# Antibody substitutions against a KTSC domain-containing protein

Target, a KTSC domain-containing protein from Pseudomonadota: MDMKRIHSGRLRAIGYDARGRQLQVELDDGTVLLYANVGDEIWRRFSSSGSAWSYYRDNIEEEFAARRITGGNADEPKKNPLDDLWQKP

Starting antibody Fv: VH: QVQLVQSGAEVKKPGASVKVSCKASGYTFTSHMIHWVRQAPGQGLEWMGYIITIDGYASYHQNFKDRVTMTRDTSISTAYMELSRLRSDDTAVYYCARTDKRLRGALAFAIWGQGTTVTVSS VL: DIVMSQSPSSLSASVGDRVTITCKSSQSIFDDLYGRNRLAWYQQKPGKSPKLLIYWASTRASGVPDRFSGSGSGTDFTLTISSLQPEDFATYYCQQSLSGTTFGQGTKLEIK

Backbone model:
Amino acid sequence: MDMKRIHSGRLRAIGYDARGRQLQVELDDGTVLLYANVGDEIWRRFSSSGSAWSYYRDNIEEEFAARRITGGNADEPKKNPLDDLWQKP
Amino acid sequence: QVQLVQSGAEVKKPGASVKVSCKASGYTFTSHMIHWVRQAPGQGLEWMGYIITIDGYASYHQNFKDRVTMTRDTSISTAYMELSRLRSDDTAVYYCARTDKRLRGALAFAIWGQGTTVTVSS
Amino acid sequence: DIVMSQSPSSLSASVGDRVTITCKSSQSIFDDLYGRNRLAWYQQKPGKSPKLLIYWASTRASGVPDRFSGSGSGTDFTLTISSLQPEDFATYYCQQSLSGTTFGQGTKLEIK
């Protein structure tokens, strides 16, 4: 998906796949998170927000489960193959 | 004050459907998902799914996806859970629940409706 | 689904006792994004809806008395009531939220 560079709190990039209802965010430590089932209205409000970090914390982080797809926190290689058995949509 | 208030008890026959309502107050209805959890008599809690109230998208646990429909009406801040083709083992208390932003992403249910008893008997 | 197994299924205790209830998950529920375990504890009294006691394994919810504490990591978790009060007899449930949502079967606590 196409990622838009931003700078708001810890957010550094955001992207959205409307067909798949997938929201992707990149944090300041290189962590990339995927949120499933996010709709167009949440994306529209998020991507047009003057306070994207606040919107994210209040409406996305608090409501949707994150899936890490690359990781700044762990500085680890790719996910364990078993993660795909219980994290796949 | 944040509240979830559910519709009253229902008695149904096998094969019928039931639609339980959950009216929200004290917060912006479209800012939180509504989850549904049921509890059969003397049994534990069973998660059924959620509805994203801002757009109406619902996600169901595999055990219910063929028989459950979750909807909402944003004009009256109300979520609905409809379970069809009822069986005697659908006898349970049905709860709506939501998270709380103060839990900082824990995805735990701080706020519950009072429950709706559904009895399915011949 | 991640299976949550509670023990004991029931117990009796007296006011003032220290009570320990355990919950075991079928796989780790540690969320490395938050550095914390996605475990919650609920209290439910007869005829009432569940009440959240503990989230993130060890954080007490607002208004929950200090005698309730949560501990554990990975797959093994404990709810402790340090000095049991008459109002504490109830059924207690654990919940994981790492992969979907599943609850333990419950532990019924009866006051002698």

All structures and effects described here are computational predictions, untested by experiment.

## L:Leu33→Val/L:Tyr34→Trp

Initially, L:Leu33 rests against target Leu33, and L:Tyr34 hydrogen-bonds to Glu61 (H: and L: mark the sequentially numbered antibody chains; target residues are unprefixed). Substituting valine and tryptophan is expected to help, and this mutant becomes the best design so far. The antibody shifts: valine adds Ala66 and Arg68, while tryptophan lies against Glu61 without the hydrogen bond. Broader packing may outweigh the loss of a salt bridge between L:Asp32 and Arg68.

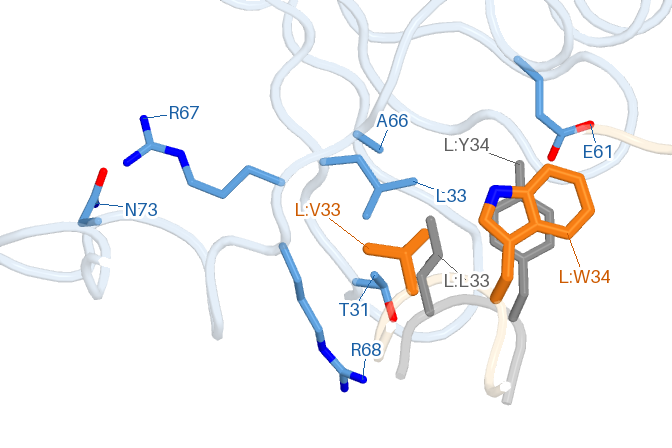
L:Leu33→Val/L:Tyr34→Trp near Leu33, Glu61 and Arg68, with old side chains gray, new ones orange and target residues blue. Throughout, dashed lines are the polar contacts of just the one model drawn; a bond that most other predictions lack is treated as absent in the text.

## H:Ile54→Arg/L:Leu98→Val

H:Ile54 sits against the helical residues Glu41, Ile42 and Arg45, whereas L:Leu98 has no stable target contact. This pair is expected to hurt greatly. No reliable pose emerges, although arginine might be repelled by Arg45.

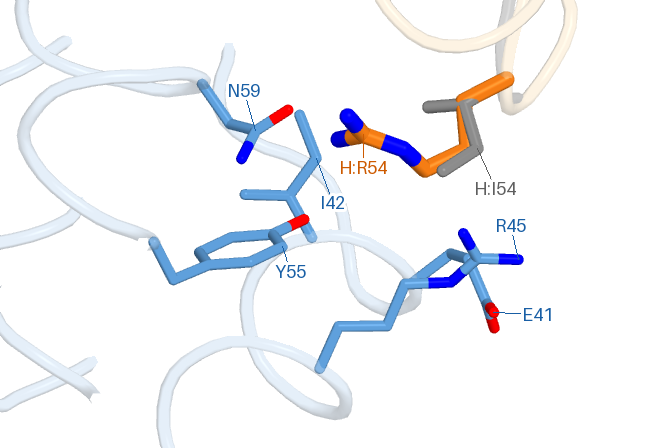
H:Ile54→Arg overlaid on the earlier pose, beside Glu41, Ile42 and Arg45.

## H:Ile52→Val/H:Arg104→Tyr

H:Ile52 contacts Asn37 and Phe64, and H:Arg104 grazes Glu62. Replacing both is expected to hurt severely. The antibody cannot be placed with confidence, so lost packing against Phe64 is only a conjecture.

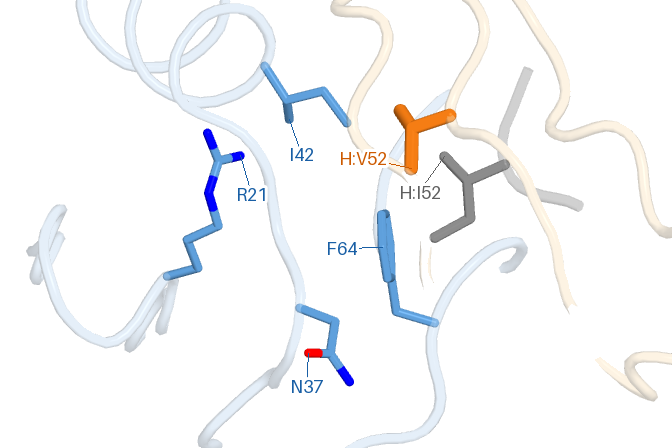
H:Ile52→Val beside Asn37 and Phe64.

## H:Tyr57→Asn/L:Val33→Ile

H:Tyr57 lies against Arg21 and hydrogen-bonds to Asn37, while L:Val33 touches Leu33, Ala66 and Arg68. These substitutions are expected to hurt badly. Isoleucine adds Arg67, but asparagine loses Asn37, and the shifted pose breaks the salt bridge from H:Asp55 to Arg21. Disruption around CDR-H2 is a plausible cause, though neither substitution is isolated.

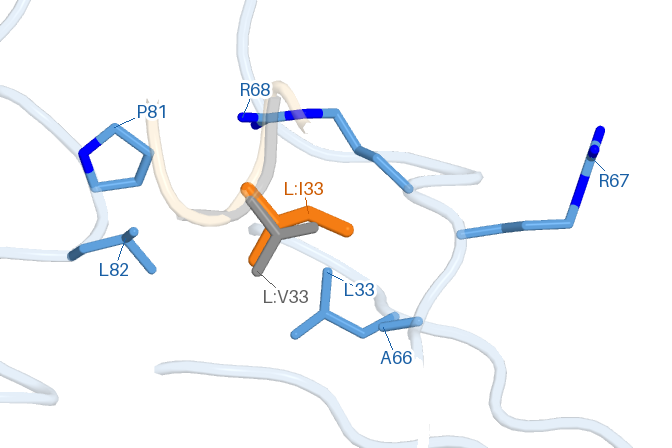
L:Val33→Ile near Leu33 and Arg67, with the old antibody overlaid on the new pose.

## H:Met33→Ala/H:Leu107→Ile

Both original residues touch Glu63, with H:Met33 also reaching Phe64 and H:Leu107 reaching Ala65. The combination is expected to hurt. Alanine retains only a backbone hydrogen bond to Glu63, while isoleucine adds Phe64. The packing lost with methionine may be more than its neighbours can replace.

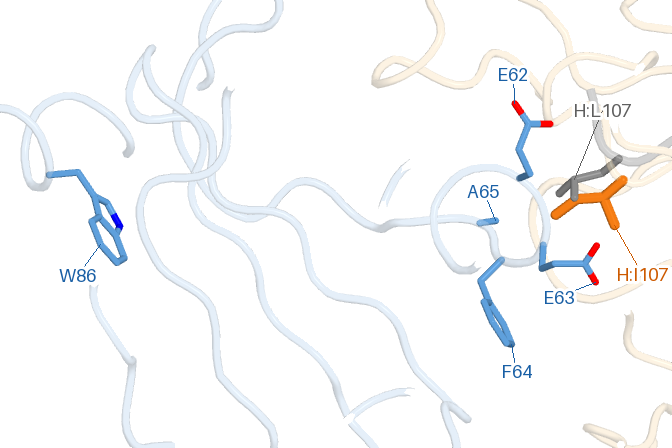
H:Leu107→Ile beside Glu63, Phe64 and Ala65.

## H:Arg104→Pro/H:Leu107→Arg

In CDR-H3, H:Arg104 brushes Glu62, and H:Leu107 contacts Glu63 and Ala65. Little change is expected from this pair, which is not retained. Proline remains marginal at Glu62, and the new arginine trades Glu63 for Trp86, so gains and losses may cancel.

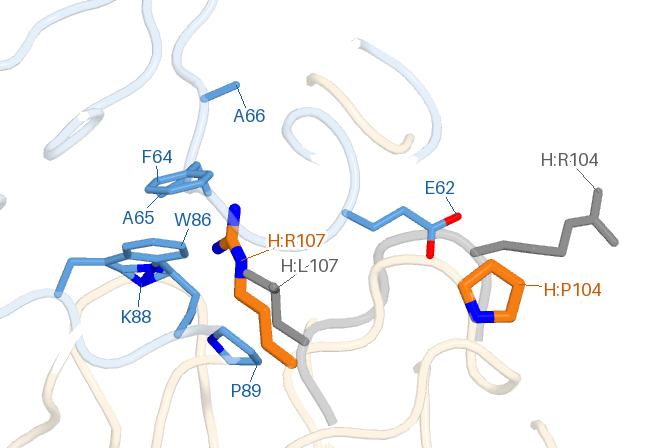
H:Arg104→Pro/H:Leu107→Arg near Glu62, Ala65 and Trp86.

## H:Thr99→Gly

H:Thr99 hydrogen-bonds to Glu63. Removing its side chain is expected neither to help nor to hurt, and threonine stays. Glycine makes no lasting contact, suggesting that the bond is dispensable.

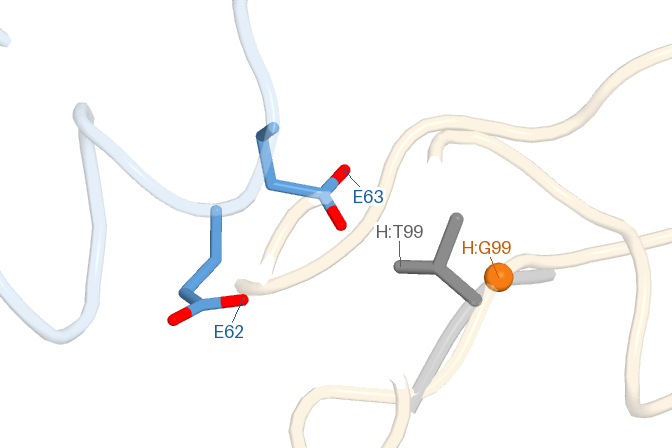
H:Thr99→Gly beside Glu62 and Glu63.

## H:Leu107→Arg

Here only the leucine against Glu63 and Ala65 is replaced. Arginine is expected to help and is carried forward. It touches just Ala65, but in the adjusted pose H:Lys101 bonds to the Asp58 backbone and L:Trp34 reaches Glu62, while H:Thr99 releases Glu63. Positive charge may suit this acidic region even without a salt bridge. The earlier proline apparently cancels this benefit.

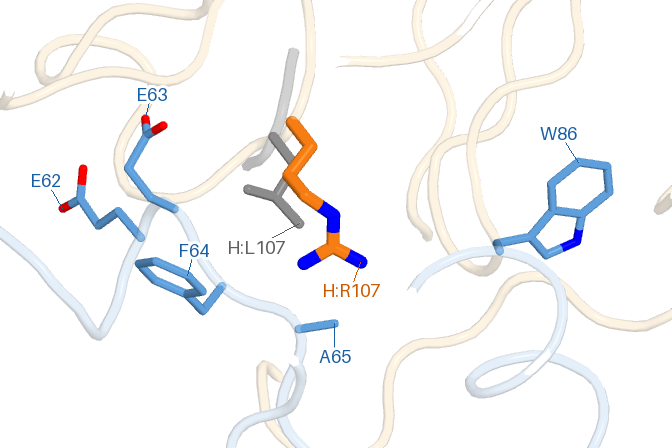
H:Leu107→Arg near Glu62, Glu63 and Ala65.

## H:His32→Lys/H:Tyr50→His

H:His32 hydrogen-bonds to Glu63, and H:Tyr50 to Asn37. The mutant is expected to perform about equally and is set aside. Lysine forms a salt bridge with Glu63, perhaps offsetting the loss of contact at H:His50 and between H:Lys101 and Asp58.

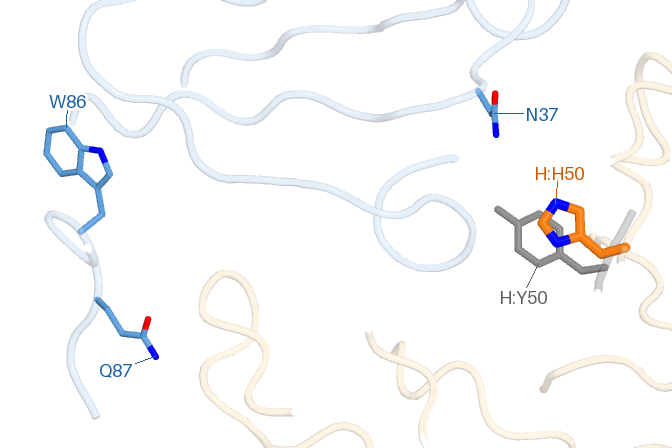
H:Tyr50→His near Asn37, Trp86 and Gln87.

## H:Gly105→Phe/L:Trp34→His

H:Gly105 scarcely reaches Glu62, whereas L:Trp34 covers Glu61 and Glu62. Changing them together is expected to hurt greatly. Phenylalanine now contacts both glutamates, but histidine has no steady partner. A ring supplied by CDR-H3 seems unable to stand in for the light-chain indole, and losing glycine may also strain the loop.

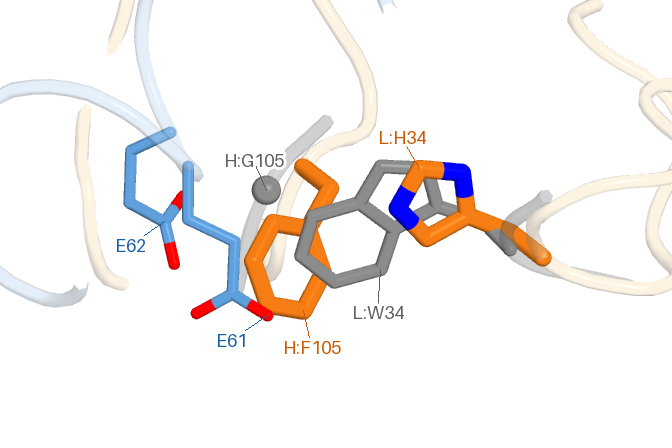
H:Gly105→Phe/L:Trp34→His beside Glu61 and Glu62.

## L:Val33→Ile/L:Trp34→Tyr

In the best design so far, L:Val33 meets Leu33, Ala66 and Arg67, and L:Trp34 meets Glu61 and Glu62. This pairing is expected to hurt. Isoleucine adds Pro81, while tyrosine hydrogen-bonds to Glu61 and reaches Leu82 and Trp86 but leaves Glu62. These contacts near the target's C-terminus may be poor compensation.

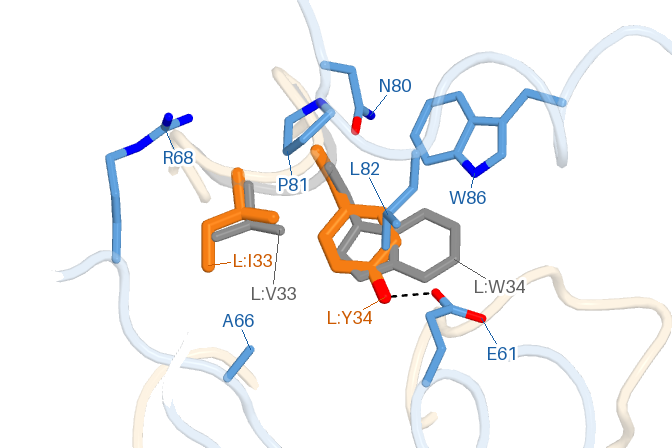
L:Val33→Ile/L:Trp34→Tyr near Glu61, Pro81 and Leu82, with the old antibody overlaid on the new pose.

## L:Trp34→Tyr

The tryptophan against Glu61 and Glu62 now changes alone. That substitution is expected to hurt. Tyrosine bonds to the Glu61 backbone, contacts Leu82 and bonds through its own backbone to Asn80, while H:Lys101 loses Asp58. The broad indole therefore appears more useful here than extra hydrogen bonds.

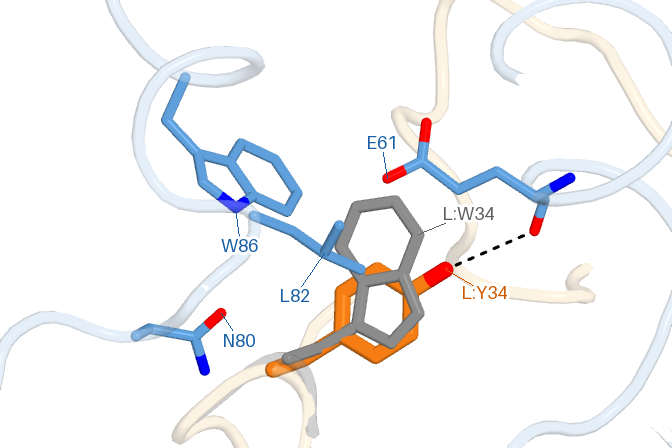
L:Trp34→Tyr near Glu61, Asn80 and Leu82, with the old antibody overlaid on the new pose.

## H:Ala58→Met/H:Gly105→Arg

H:Ala58 has no consistent target contact, and H:Gly105 only skims Glu62. Enlarging both is expected to hurt. Methionine finds no partner, and although arginine forms a salt bridge with Glu61, L:Trp34 loses Glu62. The arginine may compete with tryptophan for the same surface.

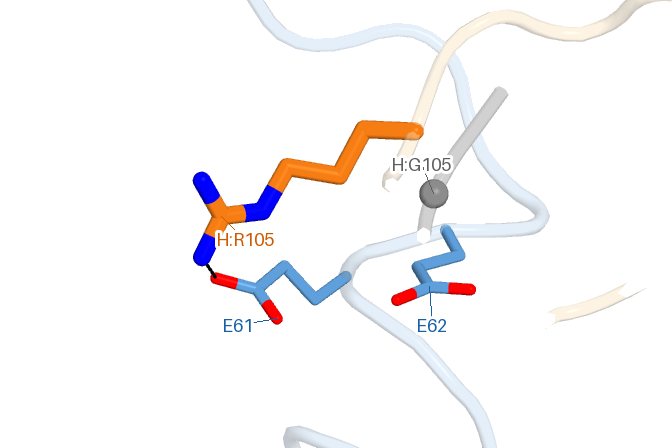
H:Gly105→Arg beside Glu61 and Glu62.

## H:Met33→Phe/H:Tyr50→Phe

H:Met33 lies against Glu63 and Phe64, and H:Tyr50 hydrogen-bonds to Asn37. The two phenylalanines are expected to help, giving a new best design so far. H:Phe33 preserves the packing and the backbone bond to Glu63, while H:Phe50 merely grazes Asn37. The contacts do not explain the gain, although a rigid ring may fit Phe64 better than flexible methionine does.

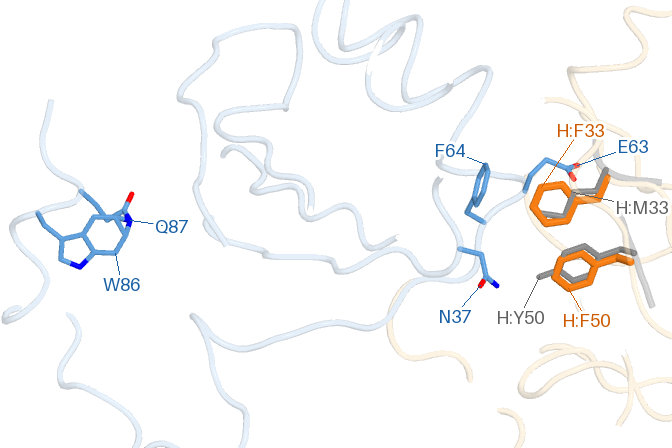
H:Met33→Phe/H:Tyr50→Phe near Asn37, Glu63 and Phe64.

## H:Asp55→Ser/L:Val33→Tyr

H:Asp55 forms a salt bridge with Arg21, and L:Val33 nestles against Leu33 and Ala66 through Arg68. These replacements are expected to hurt severely. Without a dependable pose the cause is uncertain, but serine removes a complementary charge and tyrosine could crowd the strands.

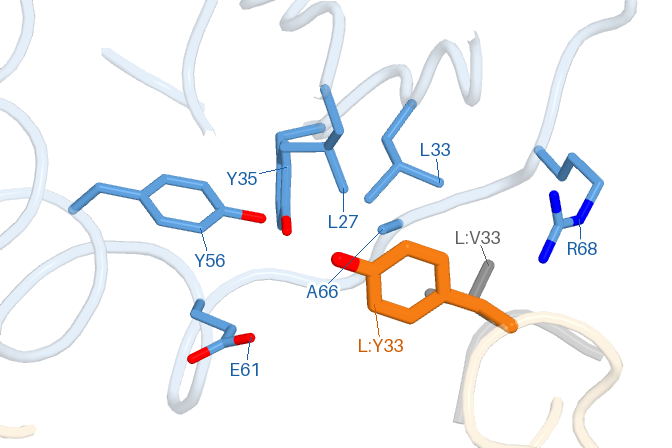
L:Val33→Tyr overlaid on the earlier pose, near Leu33, Ala66 and Arg68.

## H:Ile54→Leu/H:Gly105→Ser

H:Ile54 contacts Glu41, Ile42 and Arg45, while H:Gly105 lightly touches Glu62. Although chemically modest, the substitutions are expected to hurt greatly. Leucine loses Glu41, and serine hydrogen-bonds to Glu62 as L:Trp34 loses that residue. Altered branching against the helix, displacement of tryptophan, or both could be responsible.

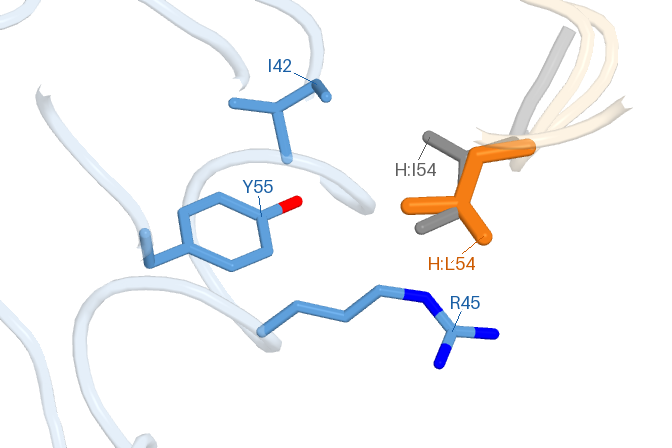
H:Ile54→Leu near Ile42 and Arg45, with the old antibody overlaid on the new pose.

## H:Phe33→Trp/H:Asp55→Glu

H:Phe33 rests on Glu63 and Phe64, and H:Asp55 pairs with Arg21. The larger side chains are expected to hurt. Both keep their partners, with tryptophan adding Trp86 and Gln87 and glutamate adding Gly39 and Ile42. However, H:His32 loses its bond to Glu63, H:Ile52 leaves Asn37 and L:Val33 leaves Arg68, suggesting that the bulk disturbs the wider fit.

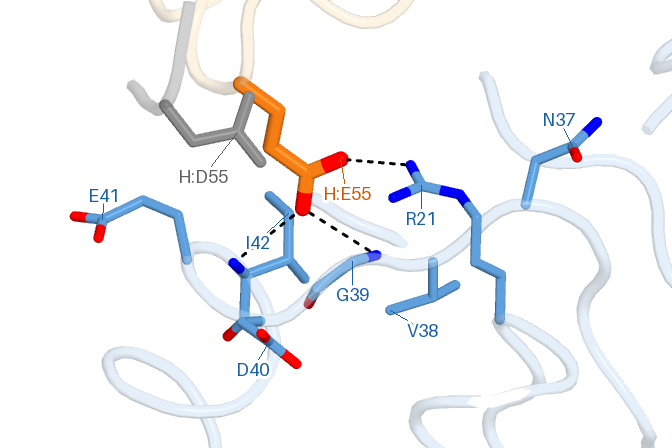
H:Asp55→Glu near Arg21, Gly39 and Ile42.

## The design with H:Met33→Phe/H:Tyr50→Phe/H:Leu107→Arg/L:Leu33→Val/L:Tyr34→Trp

Together, these substitutions are expected to help greatly relative to the start, and the predicted interface is confident.

Best design overall: VH: QVQLVQSGAEVKKPGASVKVSCKASGYTFTSHFIHWVRQAPGQGLEWMGFIITIDGYASYHQNFKDRVTMTRDTSISTAYMELSRLRSDDTAVYYCARTDKRLRGARAFAIWGQGTTVTVSS VL: DIVMSQSPSSLSASVGDRVTITCKSSQSIFDDVWGRNRLAWYQQKPGKSPKLLIYWASTRASGVPDRFSGSGSGTDFTLTISSLQPEDFATYYCQQSLSGTTFGQGTKLEIK

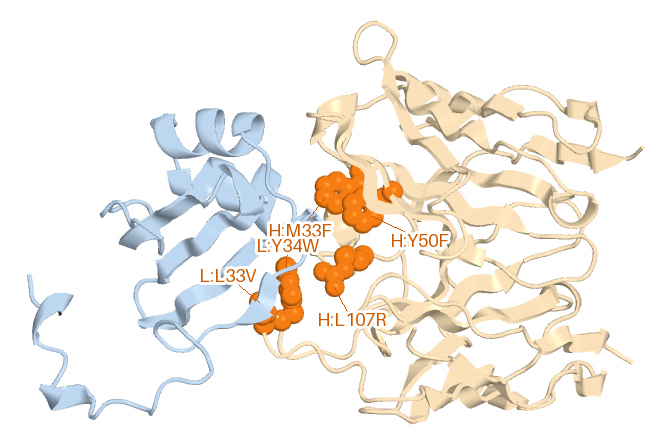
The final complex, with the target pale blue, the antibody pale orange and substituted side chains as orange spheres.

The predictions favor aromatic packing on the stretch from Glu61 to Phe64, supplied by L:Trp34 and H:Phe33, although the latter's benefit cannot be separated from that of H:Phe50. Nearby, they favor positive H:Arg107, and H:His32 provides a polar partner for Glu63. Compact, branched side chains appear to suit the flanks, with L:Val33 on the strands, H:Ile52 on Phe64 and H:Ile54 on the Ile42 helix. Acidic H:Asp55 and aromatic H:Tyr57 engage Arg21. Most of these preferences rest on paired substitutions and remain tentative.

The predictions argue against smaller rings in place of L:Trp34, added bulk at L:Val33, and disturbing those CDR-H2 contacts. They also favor keeping H:Gly105, since every mutant with a side chain there fares worse despite its new contacts.